# An antibody Fv against a Campylobacter KH domain protein

The target, a KH domain-containing protein from an unclassified Campylobacter: MVKEFIFTYAKTIAANPERLEIFVEEKENNLIDIVIMATKIDAGRLIGKSGKIITAIKTIAVNHKNTQKLNYKITVKTFDE

The starting antibody Fv: VH: QVQLVQSGAEVKKPGSSVKVSCKASGGIFDDLGISWVRQAPGQGLEWMGWISFSDGKTNYAQKFQGRVIITADESSNTAYMELNSLKSEDTAVYYCAKHLEYVSAKVPGNYHTIPYIWGQGTMVTVSS VL: DIVLTQTPLSLPVSLGDQASISCRSSQSLLDSGGYTDLHWYLQKPGQSPKLLIYKASIRASGVPDRFSGSGSGTDFTLKISRVEAEDLGVYFCSQSTSSGTTTFGAGTKLELK

The predicted pose of the binder on its target:
């Protein structure tokens, strides 16, 4: 499942992996919105320099094999800010 | 896209029981969770309980404990809500709602039970 | 039991107005991850409820950006920057704590003056 693969990858980056949460919103037209909630420090890590890490996360989502061609939007949010 | 289709309207007598079905279709379901929420005419939303399909765990609102039974048939992706000993004040629209899908570090007893996709509702009328 | 108190219970508006709805919880809604388990729904006349905002401030997909949620702990606010006709209906706040129970506020009816 895409969300488990993203979570596993994000855990390898996060300083506080126990505080990571991923929510998945199914939309019309095969669009999937993925919201990654993390600490402020880990949000920075998950985006990475020049967005390189968040781009890698999007690549994981796009390359995940499934029977449907799904389009992903991935957003990182921090709690309380 | 996931859809929830509920069974049709019912008219019941006081003291009887009702069992409403809620079939989830149109998606791939991991950790399917369903809440039941009712709404009396002109009133607000009242949560009754939820079920997790993966482990069969249920949680009931205290008001309905002993009168409500929520079950699931994982093979058909169908949840059921049975309400016993019906009274006129149980007249309401009964909704099922699929919880928002998530993944997190596993913590015992920590469920994100956020109703996201709602069924069309089932009117249950209790009259003598 | 967690009690959610919404104010006002009725909010008459003109189209184009800014609207603000409050929800107060009897207990802190901060979860173990540091996030706030407070959610907002709109129920339009004759329809099922629709999730607008979850975790206090996350707009659900497809919800217009004129909707915003704020607050933490016990005091929460839903704001609509410019009310449109499609926004009329009843707004509910809701919580789902780690105890596994869910409650709803009594609702706020957004209606034309």
């Amino acid at each position: 499942m895409v969300k488990e693969f993203i979570f596993t990858y994000a855990k390898t980056i996060a300083a506080n992996p126990e505080r990571l949460e991923i929510f998945v919103e199914e939309k019309e037209n095969n669009l999937i919105d993925i919201v990654i909630m993390a600490t402020k420090i880990d949000a920075g890590r998950l985006i990475g320099k020049s967005g390189k890490i968040i781009t890698a996360i999007k690549t994981i989502a796009v390359n995940h094999k499934n029977t449907q061609k799904l389009n992903y939007k991935i957003t990182v949010k921090t709690f309380d800010e | 896209q996931v859809q929830l289709v509920q069974s049709g309207a019912e008219v019941k007598k006081p003291g009887s029981s009702v069992k409403v079905s809620c079939k989830a279709s149109g998606g791939i379901f991991d950790d399917l969770g369903i809440s039941w929420v009712r709404q009396a005419p002109g009133q607000g939303l009242e949560w009754m309980g939820w079920i997790s399909f993966s482990d069969g765990k249920t949680n009931y609102a205290q008001k309905f404990q002993g009168r409500v039974i929520i079950t699931a048939d994982e093979s058909s992706n169908t949840a059921y809500m049975e309400l016993n000993s019906l009274k006129s004040e149980d007249t309401a629209v009964y909704y099922c709602a699929k919880h928002l899908e998530y993944v997190s570090a596993k913590v015992p007893g920590n469920y994100h039970t956020i109703p996201y996709i709602w069924g069309q509702g089932t009117m249950v009328t209790v009259s003598s | 039991d967690i009690v959610l108190t919404q104010t006002p219970l009725s909010l008459p508006v003109s189209l184009g107005d800014q609207a603000s709805i409050s929800c107060r919880s009897s207990q802190s809604l901060l979860d173990s991850g540091g996030y706030t388990d407070l959610h907002w729904y709109l129920q339009k006349p004759g329809q099922s409820p629709k999730l607008l905002i979850y975790k206090a401030s996350i707009r659900a997909s497809g919800v217009p950006d004129r909707f915003s949620g704020s607050g933490s702990g016990t005091d929460f606010t839903l704001k609509i920057s410019r009310v449109e006709a499609e926004d009329l209906g009843v707004y509910f706040c809701s919580q789902s704590t780690s105890s596994g129970t869910t409650t709803f506020g009594a609702g706020t009816k957004l209606e034309l003056k």

Numbering is sequential along each chain. Residues marked HC (heavy chain) or LC (light chain) are the antibody's; unmarked ones are the target's.

The site centers on a strand running from E21 to E28, where F23 sits among glutamates. CDR-H3 pairs with its backbone and reaches helix residues K3 and F7, while the light chain covers R19, K27, D33 and M37.

All structures and outcomes here are computed, with a model's rating of the interface standing in for a binding measurement. Each step mutates the template, the best design so far, and is compared with it.

## The strand and its charged flanks

Step 1 combines HC D30P, LC G33D and LC I58V. HC D30 touches M1 and forms a salt bridge with K3, the LC G33 backbone hydrogen-bonds to R19, and LC I58 rests on V35 and M37. The variant ranks far lower. The model cannot place it reliably, so the cause is unclear, although proline cannot keep the salt bridge.

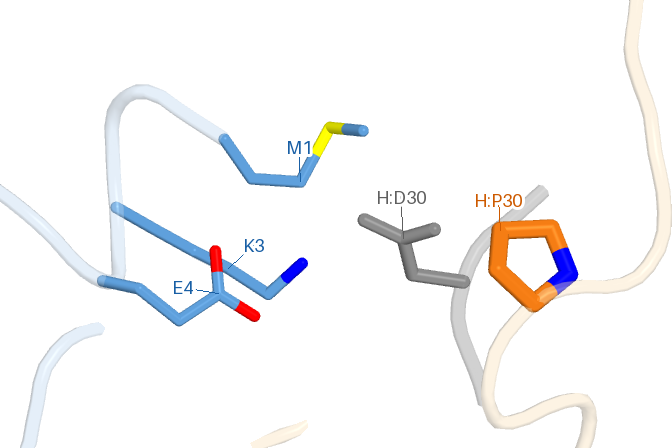
HC D30P is overlaid on the template's pose near M1, K3 and E4, with the old side chain gray, the new one orange and target residues blue. Dashes in these pictures mark polar contacts in a single prediction; the discussion ignores those that don't recur across predictions.

Step 2 makes HC V103I and HC Y116H. HC V103 nestles against K3, F7 and I22 and pairs with the I22 backbone; HC Y116 lies on E25 and hydrogen-bonds to the E26 backbone. Computed binding is essentially unchanged. Isoleucine keeps valine's contacts and adds E4, while histidine hydrogen-bonds to E25, which LC Y54 lets go. Both replacements seem close enough in character to serve.

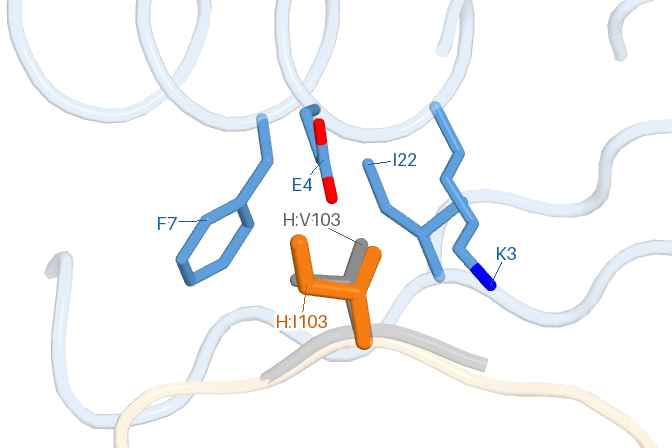
HC V103I is shown with K3, E4, F7 and I22.

Step 3 pairs HC Y116R with LC Y54N, replacing the tyrosine on E25 and E26 and another that covers F23 and hydrogen-bonds to E25. Computed binding goes down sharply. Arginine forms salt bridges with both glutamates, but asparagine only grazes F23, and HC L100 leaves E25. Exposed charge pairs probably cannot repay the lost aromatic packing.

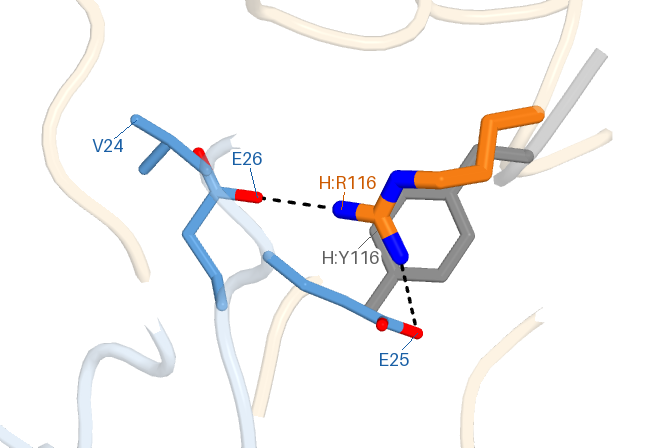
HC Y116R is shown with V24, E25 and E26.

In step 4, HC A105S changes a residue touching E18, and LC S61M changes one that hydrogen-bonds to E25, K27 and D33. The calculation disfavors the pair. The new serine only brushes its neighbors. Methionine keeps the backbone bond to E25 but loses the bonds to K27 and D33, suggesting that this polar spot suits a small hydroxyl.

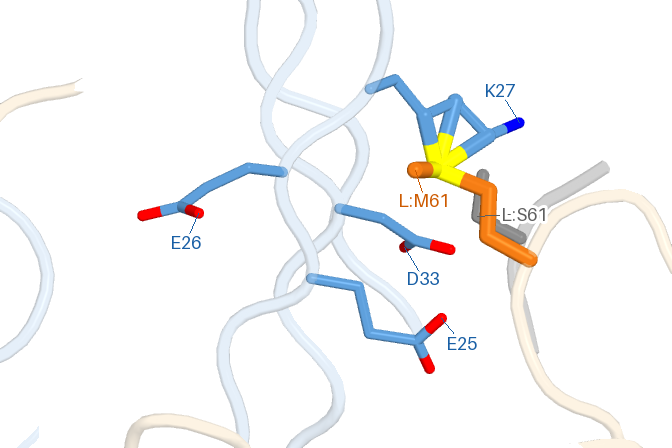
LC S61M is shown with E25, E26, K27 and D33.

Step 5 brings HC S104P, HC I114T and HC Y116F, whose old side chains respectively touch E21, graze F23 and engage E25 and E26. This design ranks worse. Proline contacts F7 instead of E21, threonine makes no lasting contact, and phenylalanine lacks the hydroxyl for bonding to E26. HC H112 also loses its packing on E21 and F23, so proline may be distorting the loop.

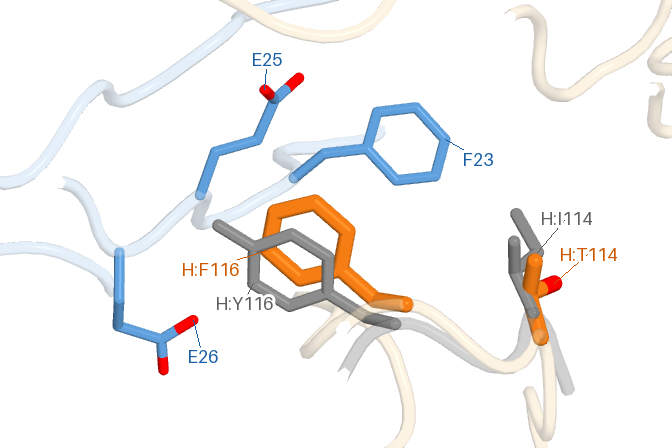
HC Y116F and HC I114T are shown with F23, E25 and E26.

Step 6 introduces HC L100R, at a leucine lying on F23 and E25, and HC Y116K, at the tyrosine beside E25 and E26. The result is far inferior by the score, and no dependable pose emerges. Positive charges look attractive near glutamates, but flexible charged chains may be poor substitutes for these packing surfaces.

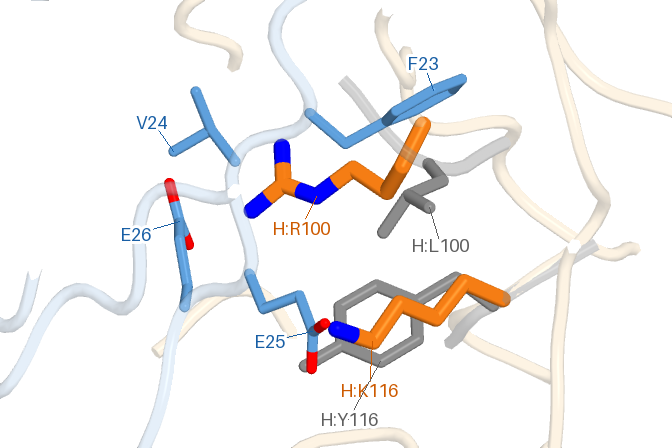
HC L100R and HC Y116K are overlaid on the template's pose near F23, V24, E25 and E26.

## Around E21, F23 and the helix

Step 7 makes HC Y102S, LC G33N and LC A60V. HC Y102 rests on F23, LC G33 bonds to R19 through its backbone, and LC A60 skims E25. Computed binding goes up, and this design becomes the template. Serine still touches F23, asparagine keeps the R19 bond, and valine skims E25 and K27, while LC K55 loses its salt bridge with E21. These contacts do not explain the gain, and no single mutation can claim it.

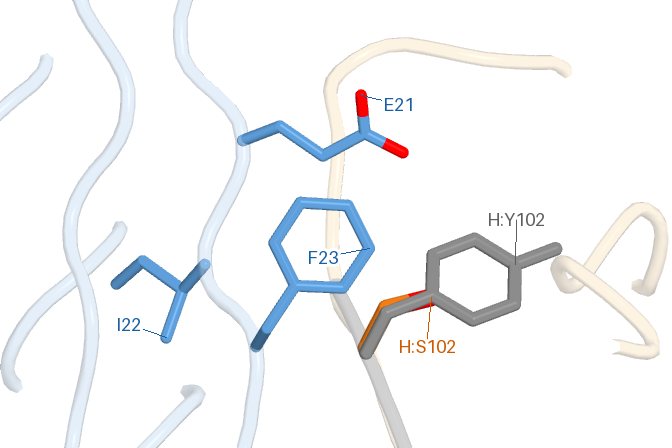
HC Y102S is shown with E21, I22 and F23.

Step 8 tries HC S102L, at the serine on F23, with HC H112I, at a histidine hydrogen-bonded to E21. It ranks lower. Leucine spreads across E21, I22 and F23, but isoleucine merely grazes F23. Placing nonpolar groups beside the E21 carboxylate while removing its partner is a plausible cost.

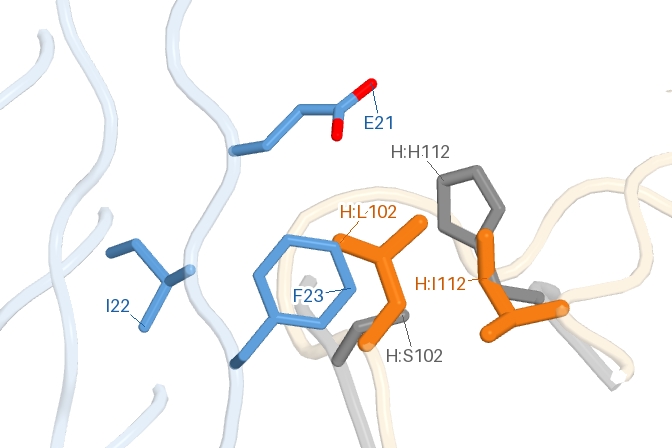
HC S102L and HC H112I are shown with E21, I22 and F23.

Step 9 combines HC I28V and HC I117W, at residues that touch Q68 and skim E26, respectively. The ranking holds about steady. Valine brushes Q68 and L70, and tryptophan still only skims E26. Both positions seem too peripheral to matter much.

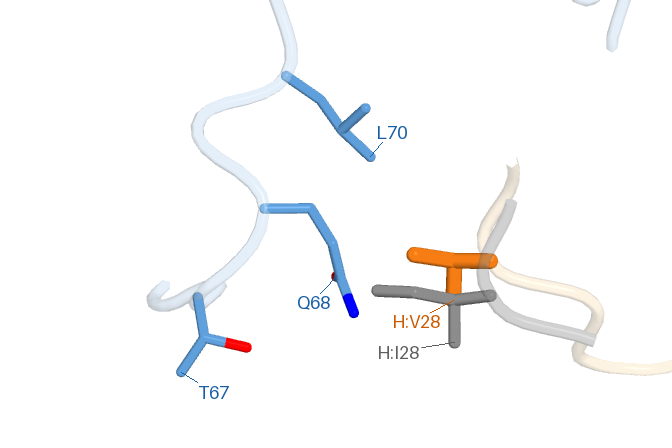
HC I28V is shown with T67, Q68 and L70.

Step 10 makes HC V103W, LC G34I and LC S57H. The valine sits against K3, F7 and I22, the glycine grazes R19 and F79, and the serine has no stable contact. The variant is inferior by the score. Tryptophan keeps the backbone pairing but loses F7, perhaps being too large for the space. Isoleucine presses on R19 and F79, histidine makes only glancing contacts, and LC N33 loses its R19 bond.

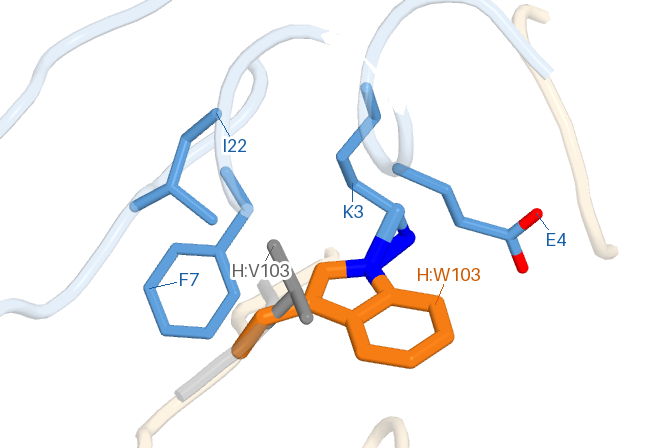
HC V103W is shown with K3, E4, F7 and I22.

Step 11 revisits HC V103I, at the valine against the helix, alongside HC H112E, at the histidine bonded to E21. Computed binding stays about level. Isoleucine retains F7 and the I22 backbone bond. Glutamate touches F23 but puts a like charge near E21, and LC N33 and LC Y35 lose their bonds to R19. The contacts do not show why this is tolerated.

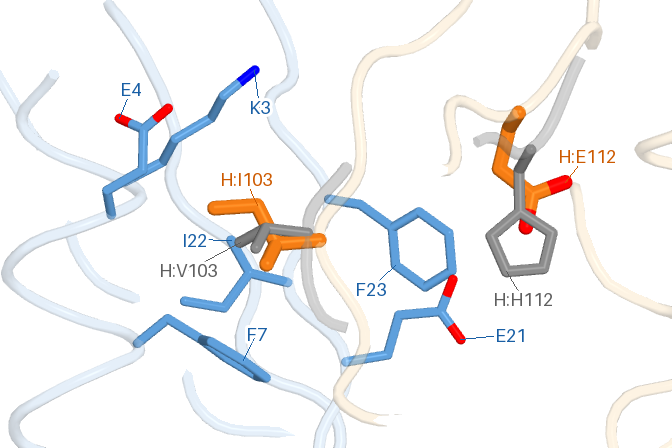
HC V103I and HC H112E are shown with K3, E4, F7, E21, I22 and F23.

## The light-chain loops and the E25–K27 stretch

Step 12 pairs LC Y35W with LC S61K. The tyrosine bonds to the R19 backbone and lies on M37 and F79; the serine bonds to E25, K27 and D33. The design ranks far worse, with no trustworthy pose. Each mutation removes a hydroxyl and adds bulk, so either could upset a close fit.

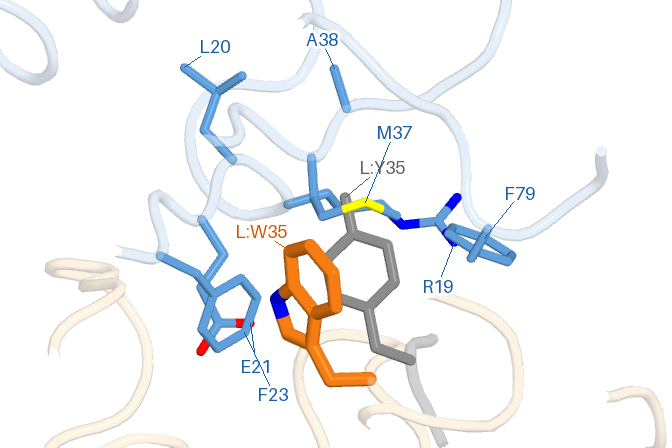
LC Y35W is overlaid on the template's pose near R19, E21, M37 and F79.

Step 13 makes HC Y116A, at the tyrosine on E25 and E26, and LC G34W, at the glycine near R19 and F79. Computed binding goes down. Alanine falls out of contact, and HC L100 again leaves E25. Tryptophan reaches R19, but LC N33 loses its bond there. The missing ring is a likely cost, though bulk at LC 34 also accompanies the drop in step 10.

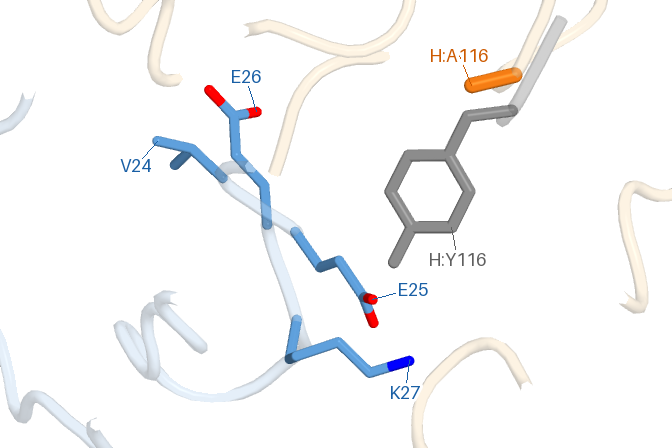
HC Y116A is shown with V24, E25, E26 and K27.

In step 14, HC K98N replaces a lysine that forms a salt bridge with E26 in this template, and LC V60N replaces the valine skimming E25 and K27. The calculation strongly disfavors the variant. HC N98 makes no lasting contact, LC N60 only brushes E25, and LC S61 loses its backbone bond to K27. The lost charge pair and a disturbed CDR-L2 could both contribute.

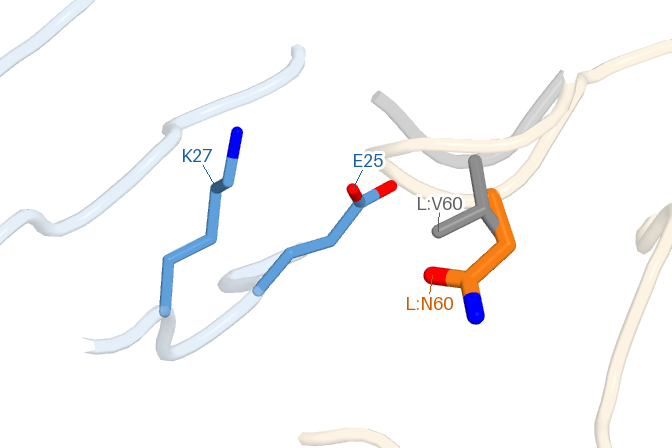
LC V60N is shown with E25 and K27.

## CDR-H3 and its neighbors

Step 15 makes HC S102F and HC S104K, at serines touching F23 and E21, respectively. It ranks about even with the template. Phenylalanine stays on F23, and lysine adds a salt bridge with E21. HC 102 apparently has room for a ring, and an exposed salt bridge may barely repay the water it displaces.

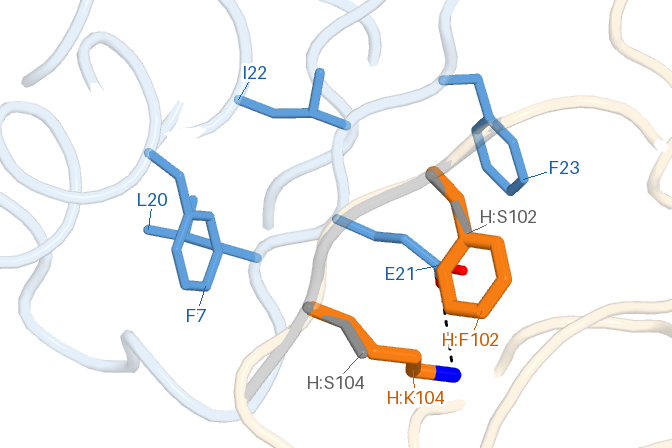
HC S102F and HC S104K are shown with F7, E21, I22 and F23.

Step 16 combines HC V103P, HC S104D and LC S61R. The old residues respectively pair with the I22 backbone, touch E21, and bond to E25, K27 and D33. Computed binding goes down steeply. The pose shifts, and the salt bridges to K3 and E26 disappear. Proline, lacking an amide hydrogen, loses the strand pairing, and aspartate leaves E21, possibly repelled. Arginine forms a salt bridge with D33 but gives up serine's hydrogen bonds. Any of these could unseat the antibody.

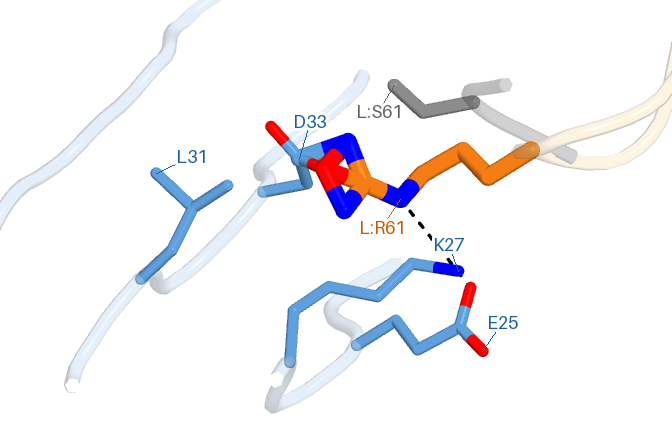
LC S61R is shown with E25, K27, L31 and D33.

Step 17 makes HC Y111P, at a tyrosine with no stable target contact, and HC H112N, at the histidine bonded to E21. The calculation favors this design, which becomes the template. Both new residues touch the target only lightly, but HC S102 now lies against E21 and hydrogen-bonds to it. The pair may reshape the loop to let that serine engage.

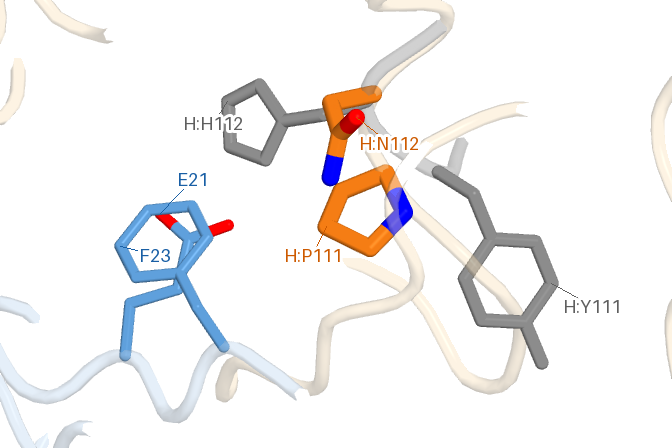
HC H112N and HC Y111P are shown with E21 and F23.

Step 18 introduces HC G33A, HC H99I and LC T36N, all at residues without steady target contact. The ranking hardly moves, so the template stays. The replacements also remain clear of the target, which probably explains their small effect.

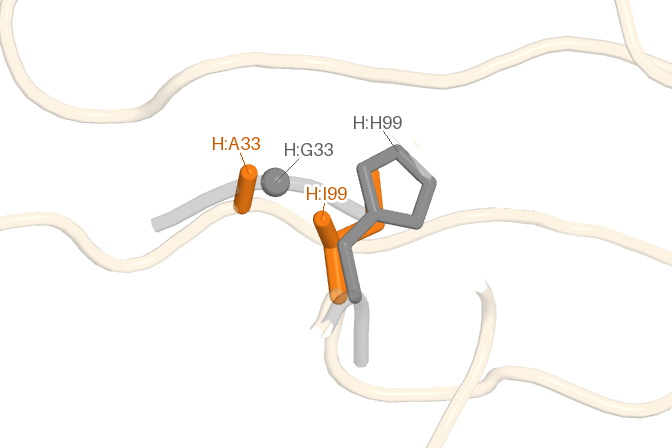
HC G33A and HC H99I are shown, with no target residue near enough to draw.

## What the target wants from a binder

The best design comes from step 17 and carries HC Y102S, HC Y111P, HC H112N, LC G33N and LC A60V. It ranks far higher than the start, with a confidently predicted interface.

Its sequence: VH: QVQLVQSGAEVKKPGSSVKVSCKASGGIFDDLGISWVRQAPGQGLEWMGWISFSDGKTNYAQKFQGRVIITADESSNTAYMELNSLKSEDTAVYYCAKHLESVSAKVPGNPNTIPYIWGQGTMVTVSS VL: DIVLTQTPLSLPVSLGDQASISCRSSQSLLDSNGYTDLHWYLQKPGQSPKLLIYKASIRVSGVPDRFSGSGSGTDFTLKISRVEAEDLGVYFCSQSTSSGTTTFGAGTKLELK

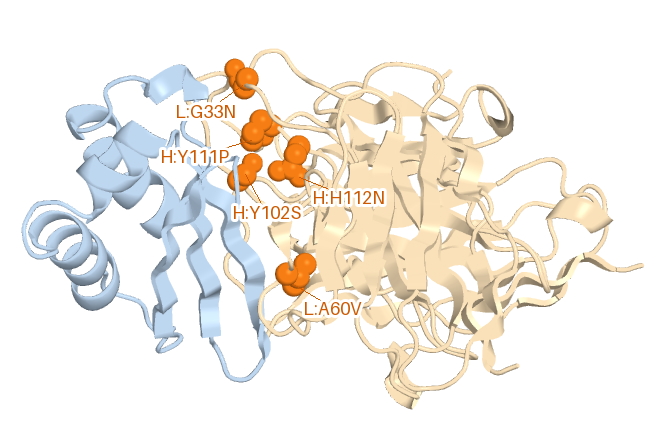
The whole complex has the target in pale blue, the antibody in pale orange and the side chains that differ from the start as orange spheres.

Because mutations arrive in groups, these preferences are inferences. The predictions favor a CDR-H3 that pairs with the target strand through HC E101 and HC 103, with valine or isoleucine at HC 103 against F7. They favor HC L100 and LC Y54 over F23 and E25, a polar ring at HC 116, and LC Y35 on M37 and F79. The small LC S61 suits K27 and D33, while HC K98 and HC E101 supply charge partners for E26 and K3. Near E21, the favored combination is HC S102, HC P111 and a polar HC 112, here asparagine.

The predictions disfavor designs with proline at HC 103 or HC 104, tryptophan at HC 103, or bulk at LC 34 or LC 61. Above all, they give no support to trading packing residues for lysine or arginine simply because the site is acidic.